Editing a minibinder against a bacterial pyrophosphokinase

The target was 2-amino-4-hydroxy-6-hydroxymethyldihydropteridine pyrophosphokinase from a Deltaproteobacteria bacterium.

Target sequence: MEEVFIGFGSNLQDPKARLGEALSWLLALDSVSLVALSSLYRSEPVGLEDQPWFFNGVAWVRSELGARQILGSLQEIENRMGRVRRVPMGPRIIDLDLLLVGQRVIQEHGLQVPHPRMHLRRFVLEPMAEICPWVSHPVLGKTAKELLLELQDTKAVEMVGPWGVPGC

Starting binder sequence: GKSYAEELKERVEEFKGRVEIVVKKMERKGTSKELQLQAVEIMFNAFAKETADFYEEVKKRIE

Here is the predicted structure of the unmutated complex.
Amino acid sequence: MEEVFIGFGSNLQDPKARLGEALSWLLALDSVSLVALSSLYRSEPVGLEDQPWFFNGVAWVRSELGARQILGSLQEIENRMGRVRRVPMGPRIIDLDLLLVGQRVIQEHGLQVPHPRMHLRRFVLEPMAEICPWVSHPVLGKTAKELLLELQDTKAVEMVGPWGVPGC
Amino acid sequence: GKSYAEELKERVEEFKGRVEIVVKKMERKGTSKELQLQAVEIMFNAFAKETADFYEEVKKRIE
């Protein structure tokens, strides 16, 4: 049984609704149980200018699956939801990132845990520190809170409320 | 091809299945009632948006 942290992001086609849809599929996996869910955040895009802002969140789940199996399940959800990435760092209907799997360190083809850029991203560290400020990055030996305090990323990240708020 | 009534039925049944799995699992794992309600609310709000999108698709087919 591993403590697993998963990042959620979307900036296309009603992104708040896409995050809720992705969460719905994730939680329906028999091997996954929800421990905590961050607030919903809004963030400036990284890379291409003129993209809409992203909405982001982090889910803390428990799972019996290995990291490769979890990643495979996340990729299946992305495919089901019609992930579109025509250019690097471009707009996405949904992006699901495997951030941490317990204290494992894995570097295999197509699988890196901890996520190689999580410590550089305010839109990951803000929600992660919200729900589990003490979780340790096993390579850097620092907690999510410590990483957030040291972070040099200047992109704006704003808490906007709970997930799945109707678009009225 | 499928009728839009058949498509809607499939969407509802699939969503019902997801809710059943999630609720049963959260009860089995002892998830707090507050977190259970939050998760279910997110799922229903997402399904409402999916249904509204489907309605717009049906409307375009009629037009």
């Amino acid at each position: 049984m591993e403590e697993v942290f998963i990042g959620f992001g979307s900036n296309l086609q009603d992104p708040k609704a896409r995050l809720g849809e992705a969460l719905s599929w994730l939680l329906a996996l028999d091997s996954v149980s929800l421990v905590a869910l961050s607030s919903l955040y809004r963030s400036e895009p990284v890379g291409l200018e003129d993209q809409p802002w992203f909405f982001n969140g982090v889910a803390w789940v428990r799972s019996e699956l290995g990291a490769r199996q979890i990643l495979g399940s996340l990729q299946e959800i992305e495919n089901r939801m019609g992930r579109v990435r025509r250019v690097p760092m471009g707009p996405r209907i949904i992006d699901l990132d495997l951030l941490l799997v317990g204290q494992r360190v894995i570097q295999e083809h197509g699988l890196q845990v901890p996520h190689p850029r999580m410590h550089l991203r305010r839109f990951v560290l803000e929600p992660m520190a919200e729900i589990c400020p003490w979780v340790s990055h096993p390579v850097l030996g620092k907690t999510a809170k410590e990483l957030l305090l040291e972070l040099q990323d200047t992109k704006a990240v704003e808490m906007v409320g709970p997930w799945g708020v109707p678009g009225c | 091809g499928k009728s839009y009534a058949e498509e809607l039925k499939e969407r509802v049944e699939e969503f019902k299945g997801r809710v059943e799995i999630v609720v049963k699992k959260m009860e089995r794992k002892g998830t707090s009632k507050e977190l259970q309600l939050q998760a279910v609310e997110i799922m229903f709000n997402a399904f409402a948006k999916e249904t509204a999108d489907f309605y717009e698709e049906v409307k375009k087919r009629i037009e």

All structures and binding changes described here were predicted by computation, not observed in experiments.

Round 1. The predicted outcome of E41->R, in the binder's second helix, was a gain in binding over the starting design. The glutamate had no lasting contact, whereas the arginine grazed target G164 and P166, and binder K49 gained a contact with target R18. Such light contacts left the gain largely unexplained. This design became the baseline, the best so far and the one to be edited next.

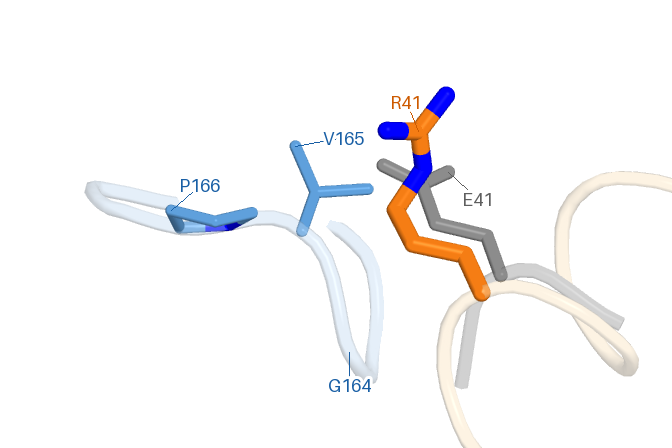
E41->R near target G164, V165 and P166, with the old side chain in gray, the new one in orange and target residues in blue. The close-ups each come from a single predicted structure, whose polar contacts are dashed; the text follows the consensus of the predictions, so the two can differ.

Round 2. Introduced into the baseline, Q38->E in the second helix produced a predicted loss in binding. The glutamine had brushed target P162 and W163, but the glutamate held no stable contact, and binder K49 left target R18. Since the two side chains are similar in size, the negative charge was the likely problem. The edit was dropped.

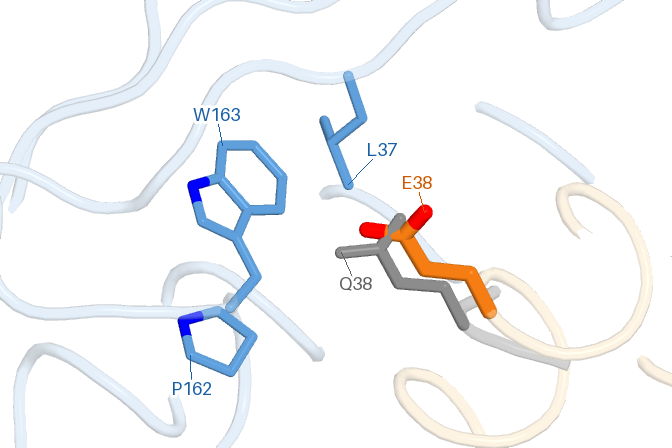
Q38->E beside target L37, P162 and W163.

Round 3. With E14->R + K25->D in the first helix, the complex was predicted to be far looser than the baseline's. Binder E14 had rested on target W25, and binder K25 had hydrogen-bonded to the backbone of target L27, L29 and V32. The variant could not be placed reliably and was discarded. Aspartate cannot donate hydrogen bonds as lysine does, which may have mattered, but neither edit was tested alone.

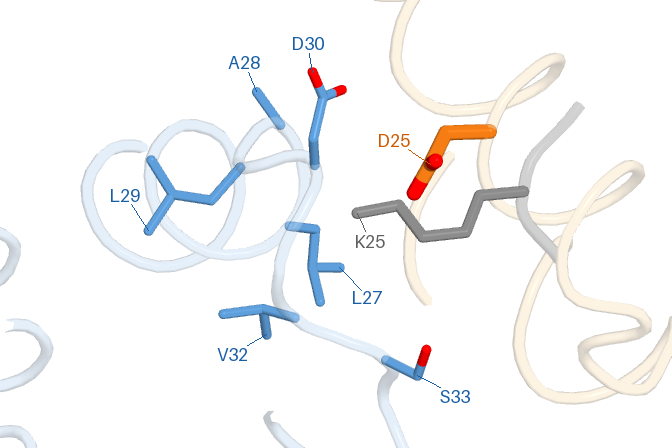
K25->D with the target stretch from L27 to S33.

Round 4. The computed outcome of K49->M, in the loop after the second helix, was a loss of binding. Methionine kept the contacts with target D14 and A17 but not the one with target R18. Removing the charge ended a possible repulsion from that arginine, yet perhaps cost a more useful attraction to the aspartate. The baseline kept K49.

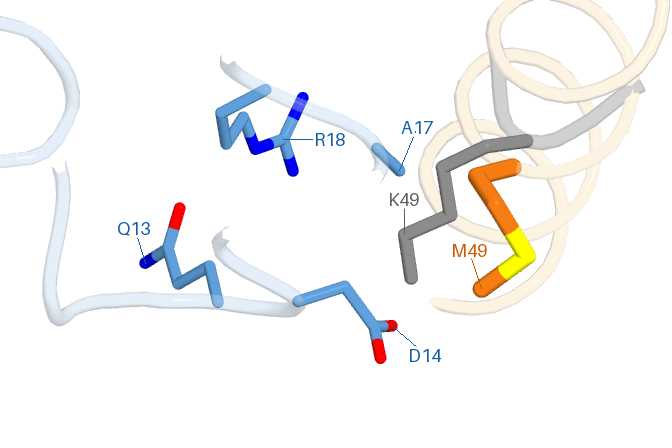
K49->M among target Q13, D14, A17 and R18.

Round 5. Made together in the baseline's second helix, Q38->E + F44->A produced a large predicted loss in binding. Binder Q38 had only skimmed target P162 and W163, and F44 had no regular partner on the target. No dependable model of the new complex emerged. As Q38->E alone had cost less, losing the phenylalanine probably added harm, perhaps by weakening the binder's own fold. Neither edit was kept.

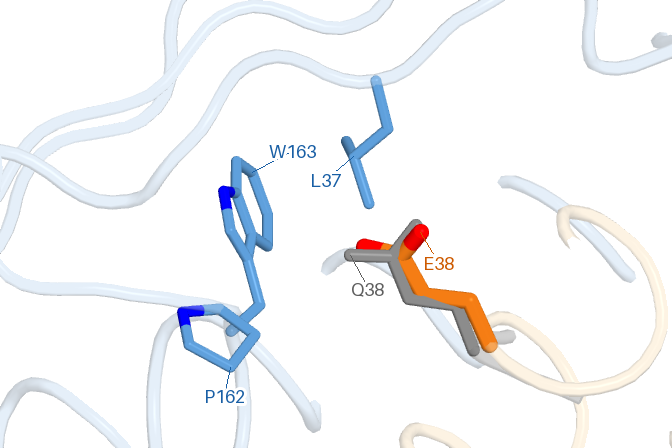
Q38->E, one edit of the pair, near target L37, P162 and W163.

Round 6. The binder bearing R18->W + K29->H in its first helix was expected to form a far looser complex than the baseline. Binder R18 had hydrogen-bonded to target S24 and lain against W25 and A28, while binder K29 had met target S33 in the starting design. The variant's placement was too uncertain to show new contacts or to assign blame, and both edits were dropped.

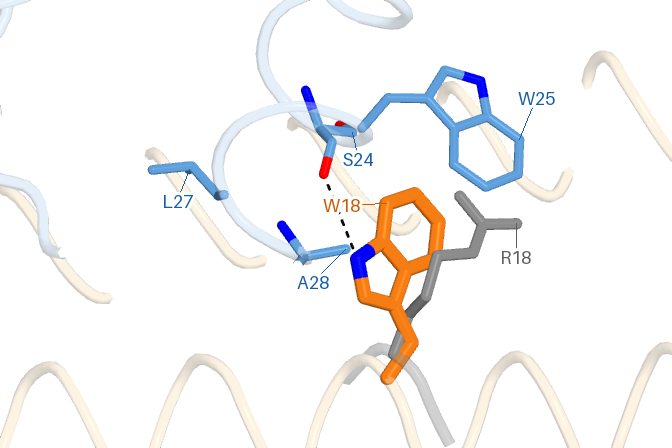
R18->W with target S24, W25, L27 and A28.

Round 7. The modelled result of I21->W, in the first helix, was a large loss of binding. Tryptophan kept isoleucine's contact with target A28, added a hydrogen bond to its backbone and reached target D30. Elsewhere, binder Q38 met target L37, but target R18 lost its salt bridge with binder D53 and its contact with binder K49. The bulky ring may have bought local contacts by unseating distant ones, and I21 was retained.

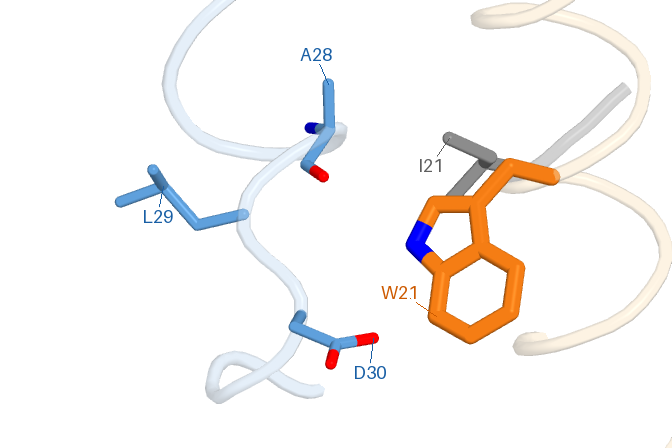
I21->W next to target A28, L29 and D30.

Round 8. Placed in the baseline's first and second helices, E14->M + A46->F produced a large computed loss in binding. Binder E14 had touched target W25, and binder A46 had sat against target G20 and E21. The variant had no trustworthy bound arrangement and was set aside. A phenyl ring might not have fitted where a methyl group did, though the edits could not be judged separately.

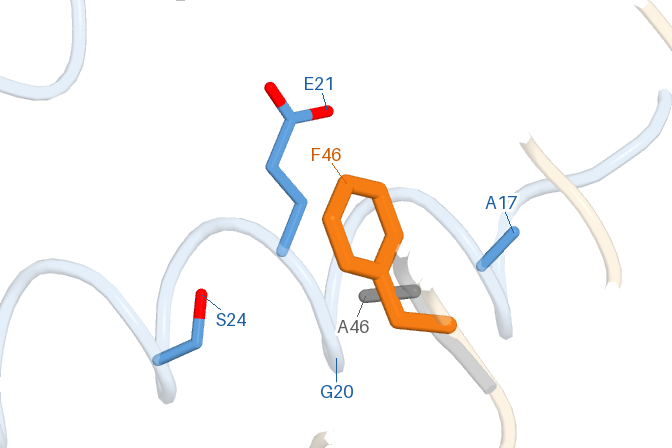
A46->F with target A17, G20, E21 and S24.

Round 9. The complex carrying V22->I + R41->K, in the first and second helices, was predicted to be much looser than the baseline's. Isoleucine added target S24 to valine's contacts with L27 and A28, while lysine still grazed target G164 but no longer P166. Binder I21 lost target A28, and binder K49 lost target R18. These modest changes did not clearly explain so large an effect. Neither edit went forward.

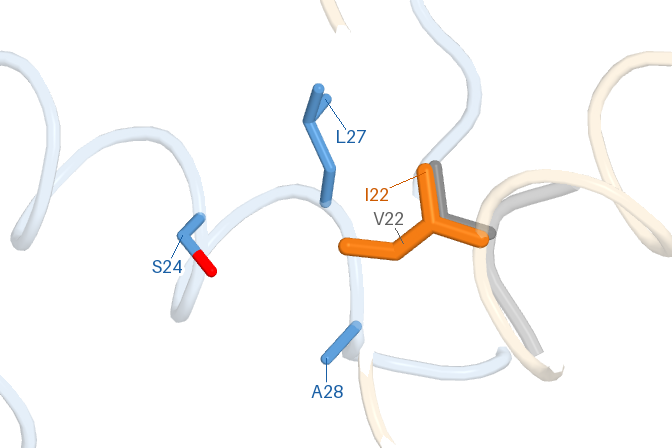
V22->I beside target S24, L27 and A28.

Round 10. The predicted outcome of R18->L + Q38->R, in the first and second helices, was a gain in binding. Leucine kept target W25 but gave up A28 and the hydrogen bond to S24. Where glutamine had made only glancing contact, binder R38 hydrogen-bonded to the backbone of target L37, S38 and W163 and lay against L37, G164 and V165. Those bonds suggested a cause, though this round alone could not separate the edits. Both entered the baseline.

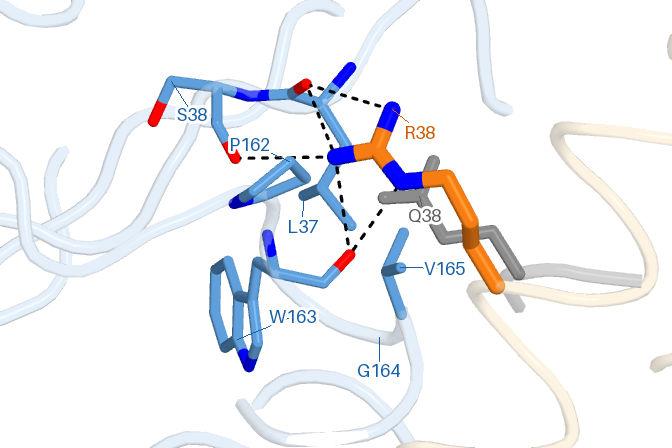
Q38->R among target L37, S38 and P162 through V165.

Round 11. Introduced into the new baseline, E14->Y in the first helix produced a large predicted loss in binding. Tyrosine rested on target W25 as glutamate had, but binder L18 lost its contact with that tryptophan, and binder R38 lost target V165. The ring may have displaced its leucine neighbour, one helical turn away. E14 stayed.

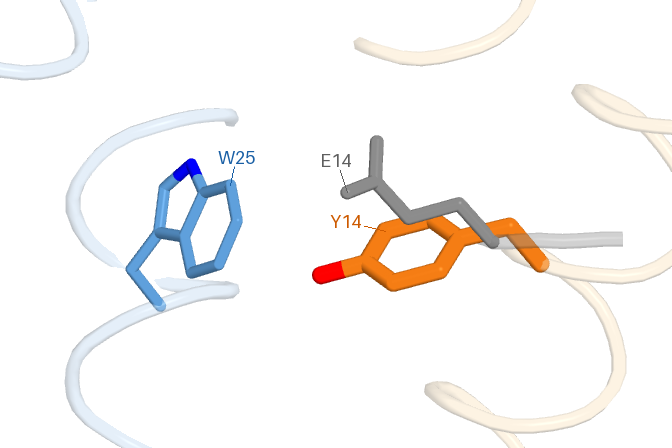
E14->Y alongside target W25.

Round 12. With L18->R, which restored the original first-helix residue, the modelled complex was tighter than the baseline's. Leucine had touched only target W25, whereas arginine also recovered A28 and the hydrogen bond to S24. The reversal was kept. The design now differed from the round 1 baseline only by Q38->R, so that edit had evidently driven the gain in round 10 while masking a costly partner.

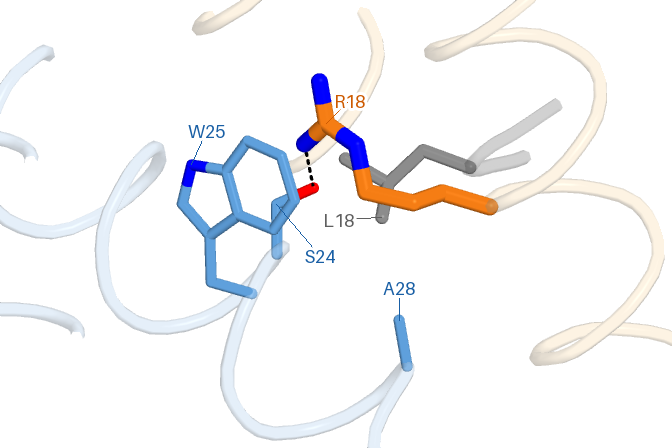
L18->R with target S24, W25 and A28.

Round 13. The computed outcome of A48->P, in the loop after the second helix, was a gain in binding. Neither residue made lasting contact with the target, but the binder shifted. Its R11 formed a salt bridge with target E21, despite nearing the like-charged target R18, and its F15 met target S24. Binder E14 left target W25, binder K25 left target S33, and binder R38 lost its bond to target S38. Proline may have stiffened the loop in a shape that seated the helices better, and it joined the baseline.

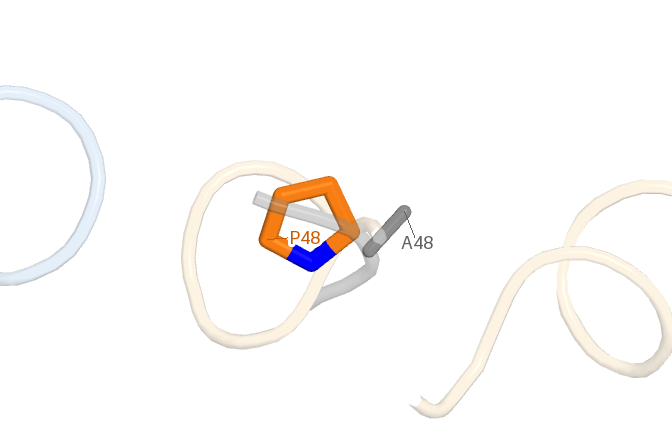
A48->P, with the old binder laid onto the new pose and no target residue close enough to draw.

Round 14. Made in the baseline's first helix, K25->Q produced no net change in predicted binding. Lysine's hydrogen bonds to the backbone of target L27, L29 and V32 gave way to a backbone bond at A28. Meanwhile, binder R28 formed a salt bridge with target D30, and binder K29 bonded to the backbone of target D30 and V32, plausibly compensating. The baseline kept K25.

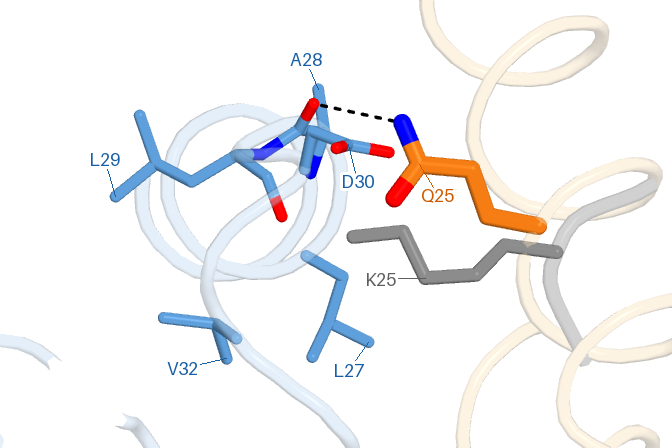
K25->Q near target L27 through D30 and V32.

Round 15. The complex bearing K29->L, also in the first helix, was predicted to be about as tight as the baseline's. Lysine and leucine each just brushed target S33, suggesting that this side chain contributed little while binder K25 was present. The edit was not adopted.

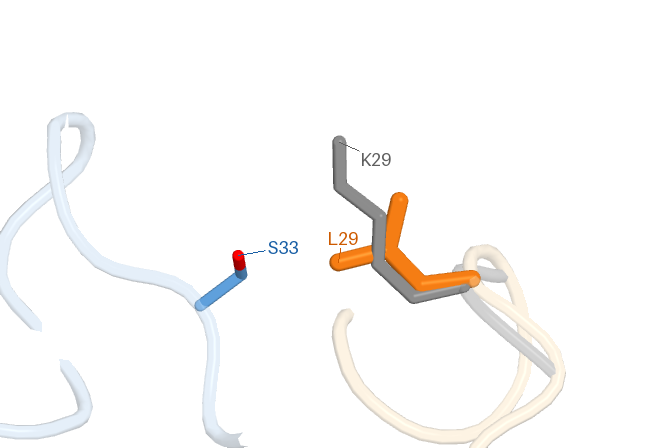
K29->L beside target S33.

Round 16. The modelled outcome of V22->M + A46->R, in the first and second helices, was a large loss of binding. Methionine held target L27 but lost A28, which binder R18 also left. Binder R46 reached target A17 and turned alanine's contact with target E21 into a salt bridge, but it sat near the positive target R18, and binder R11 lost its own bridge to E21. One bridge may simply have displaced another, though neither edit could be singled out. Both were dropped.

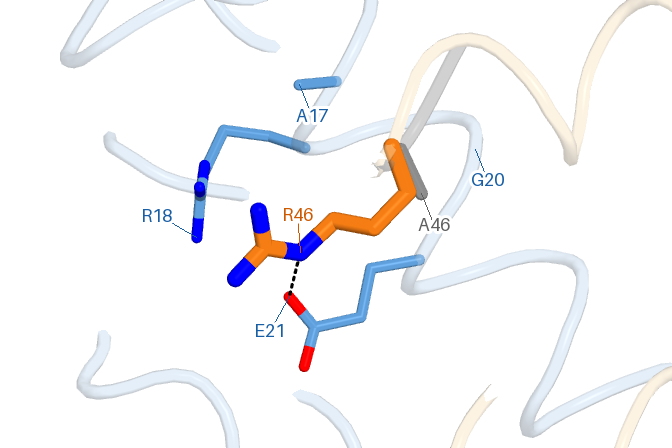
A46->R among target A17, R18, G20 and E21.

Round 17. Introduced into the baseline, F15->P in the first helix produced a predicted loss in binding. Proline gave up phenylalanine's contact with target S24, binder R11 lost its bridge to target E21, and binder I21 left target A28. New contacts, including a salt bridge from binder E13 to target R80, apparently did not compensate. Lacking a backbone amide hydrogen, proline probably distorted the helix. F15 stayed.

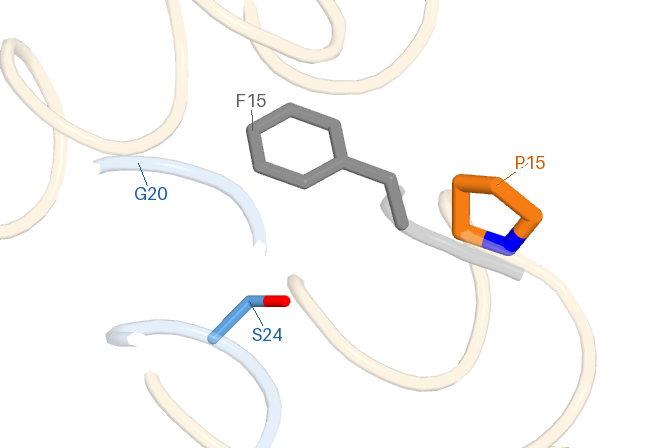
F15->P with target G20 and S24.

The best design came from round 13 and carried Q38->R + E41->R + A48->P. It was predicted to bind far better than the start, with a confidently modelled interface.

Final binder sequence: GKSYAEELKERVEEFKGRVEIVVKKMERKGTSKELQLRAVRIMFNAFPKETADFYEEVKKRIE

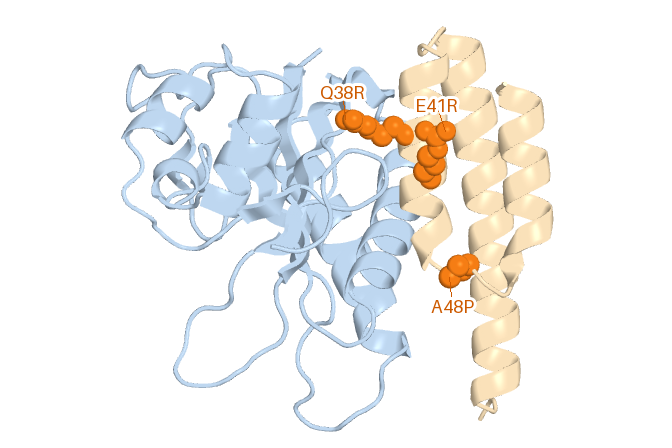
The whole final complex, with the target in pale blue, the binder in pale orange and the side chains that differ from the start as orange spheres.

The predictions favored arginine at binder position 18, bonding to target S24, and at position 38, which finally bonded to the backbone of target L37 and formed a salt bridge with target E130. Binder K25 also gripped the target backbone, although glutamine was tolerated. Nonpolar side chains carried much of the remaining interface: binder F15, I21 and V22 against target S24, L27 and A28, and binder L35, I42 and M43 against target L23, S24 and L34 through L37. Arginine was preferred at binder position 41, lysine at 49 and proline at loop position 48, which came with a bridge from binder R11 to target E21.

The predictions argued against glutamate at binder position 38, tryptophan at 21, tyrosine at 14, leucine at 18 and proline within the helix at 15. They also leaned toward keeping binder V22 and A46 small, although larger residues there were tried only alongside other edits.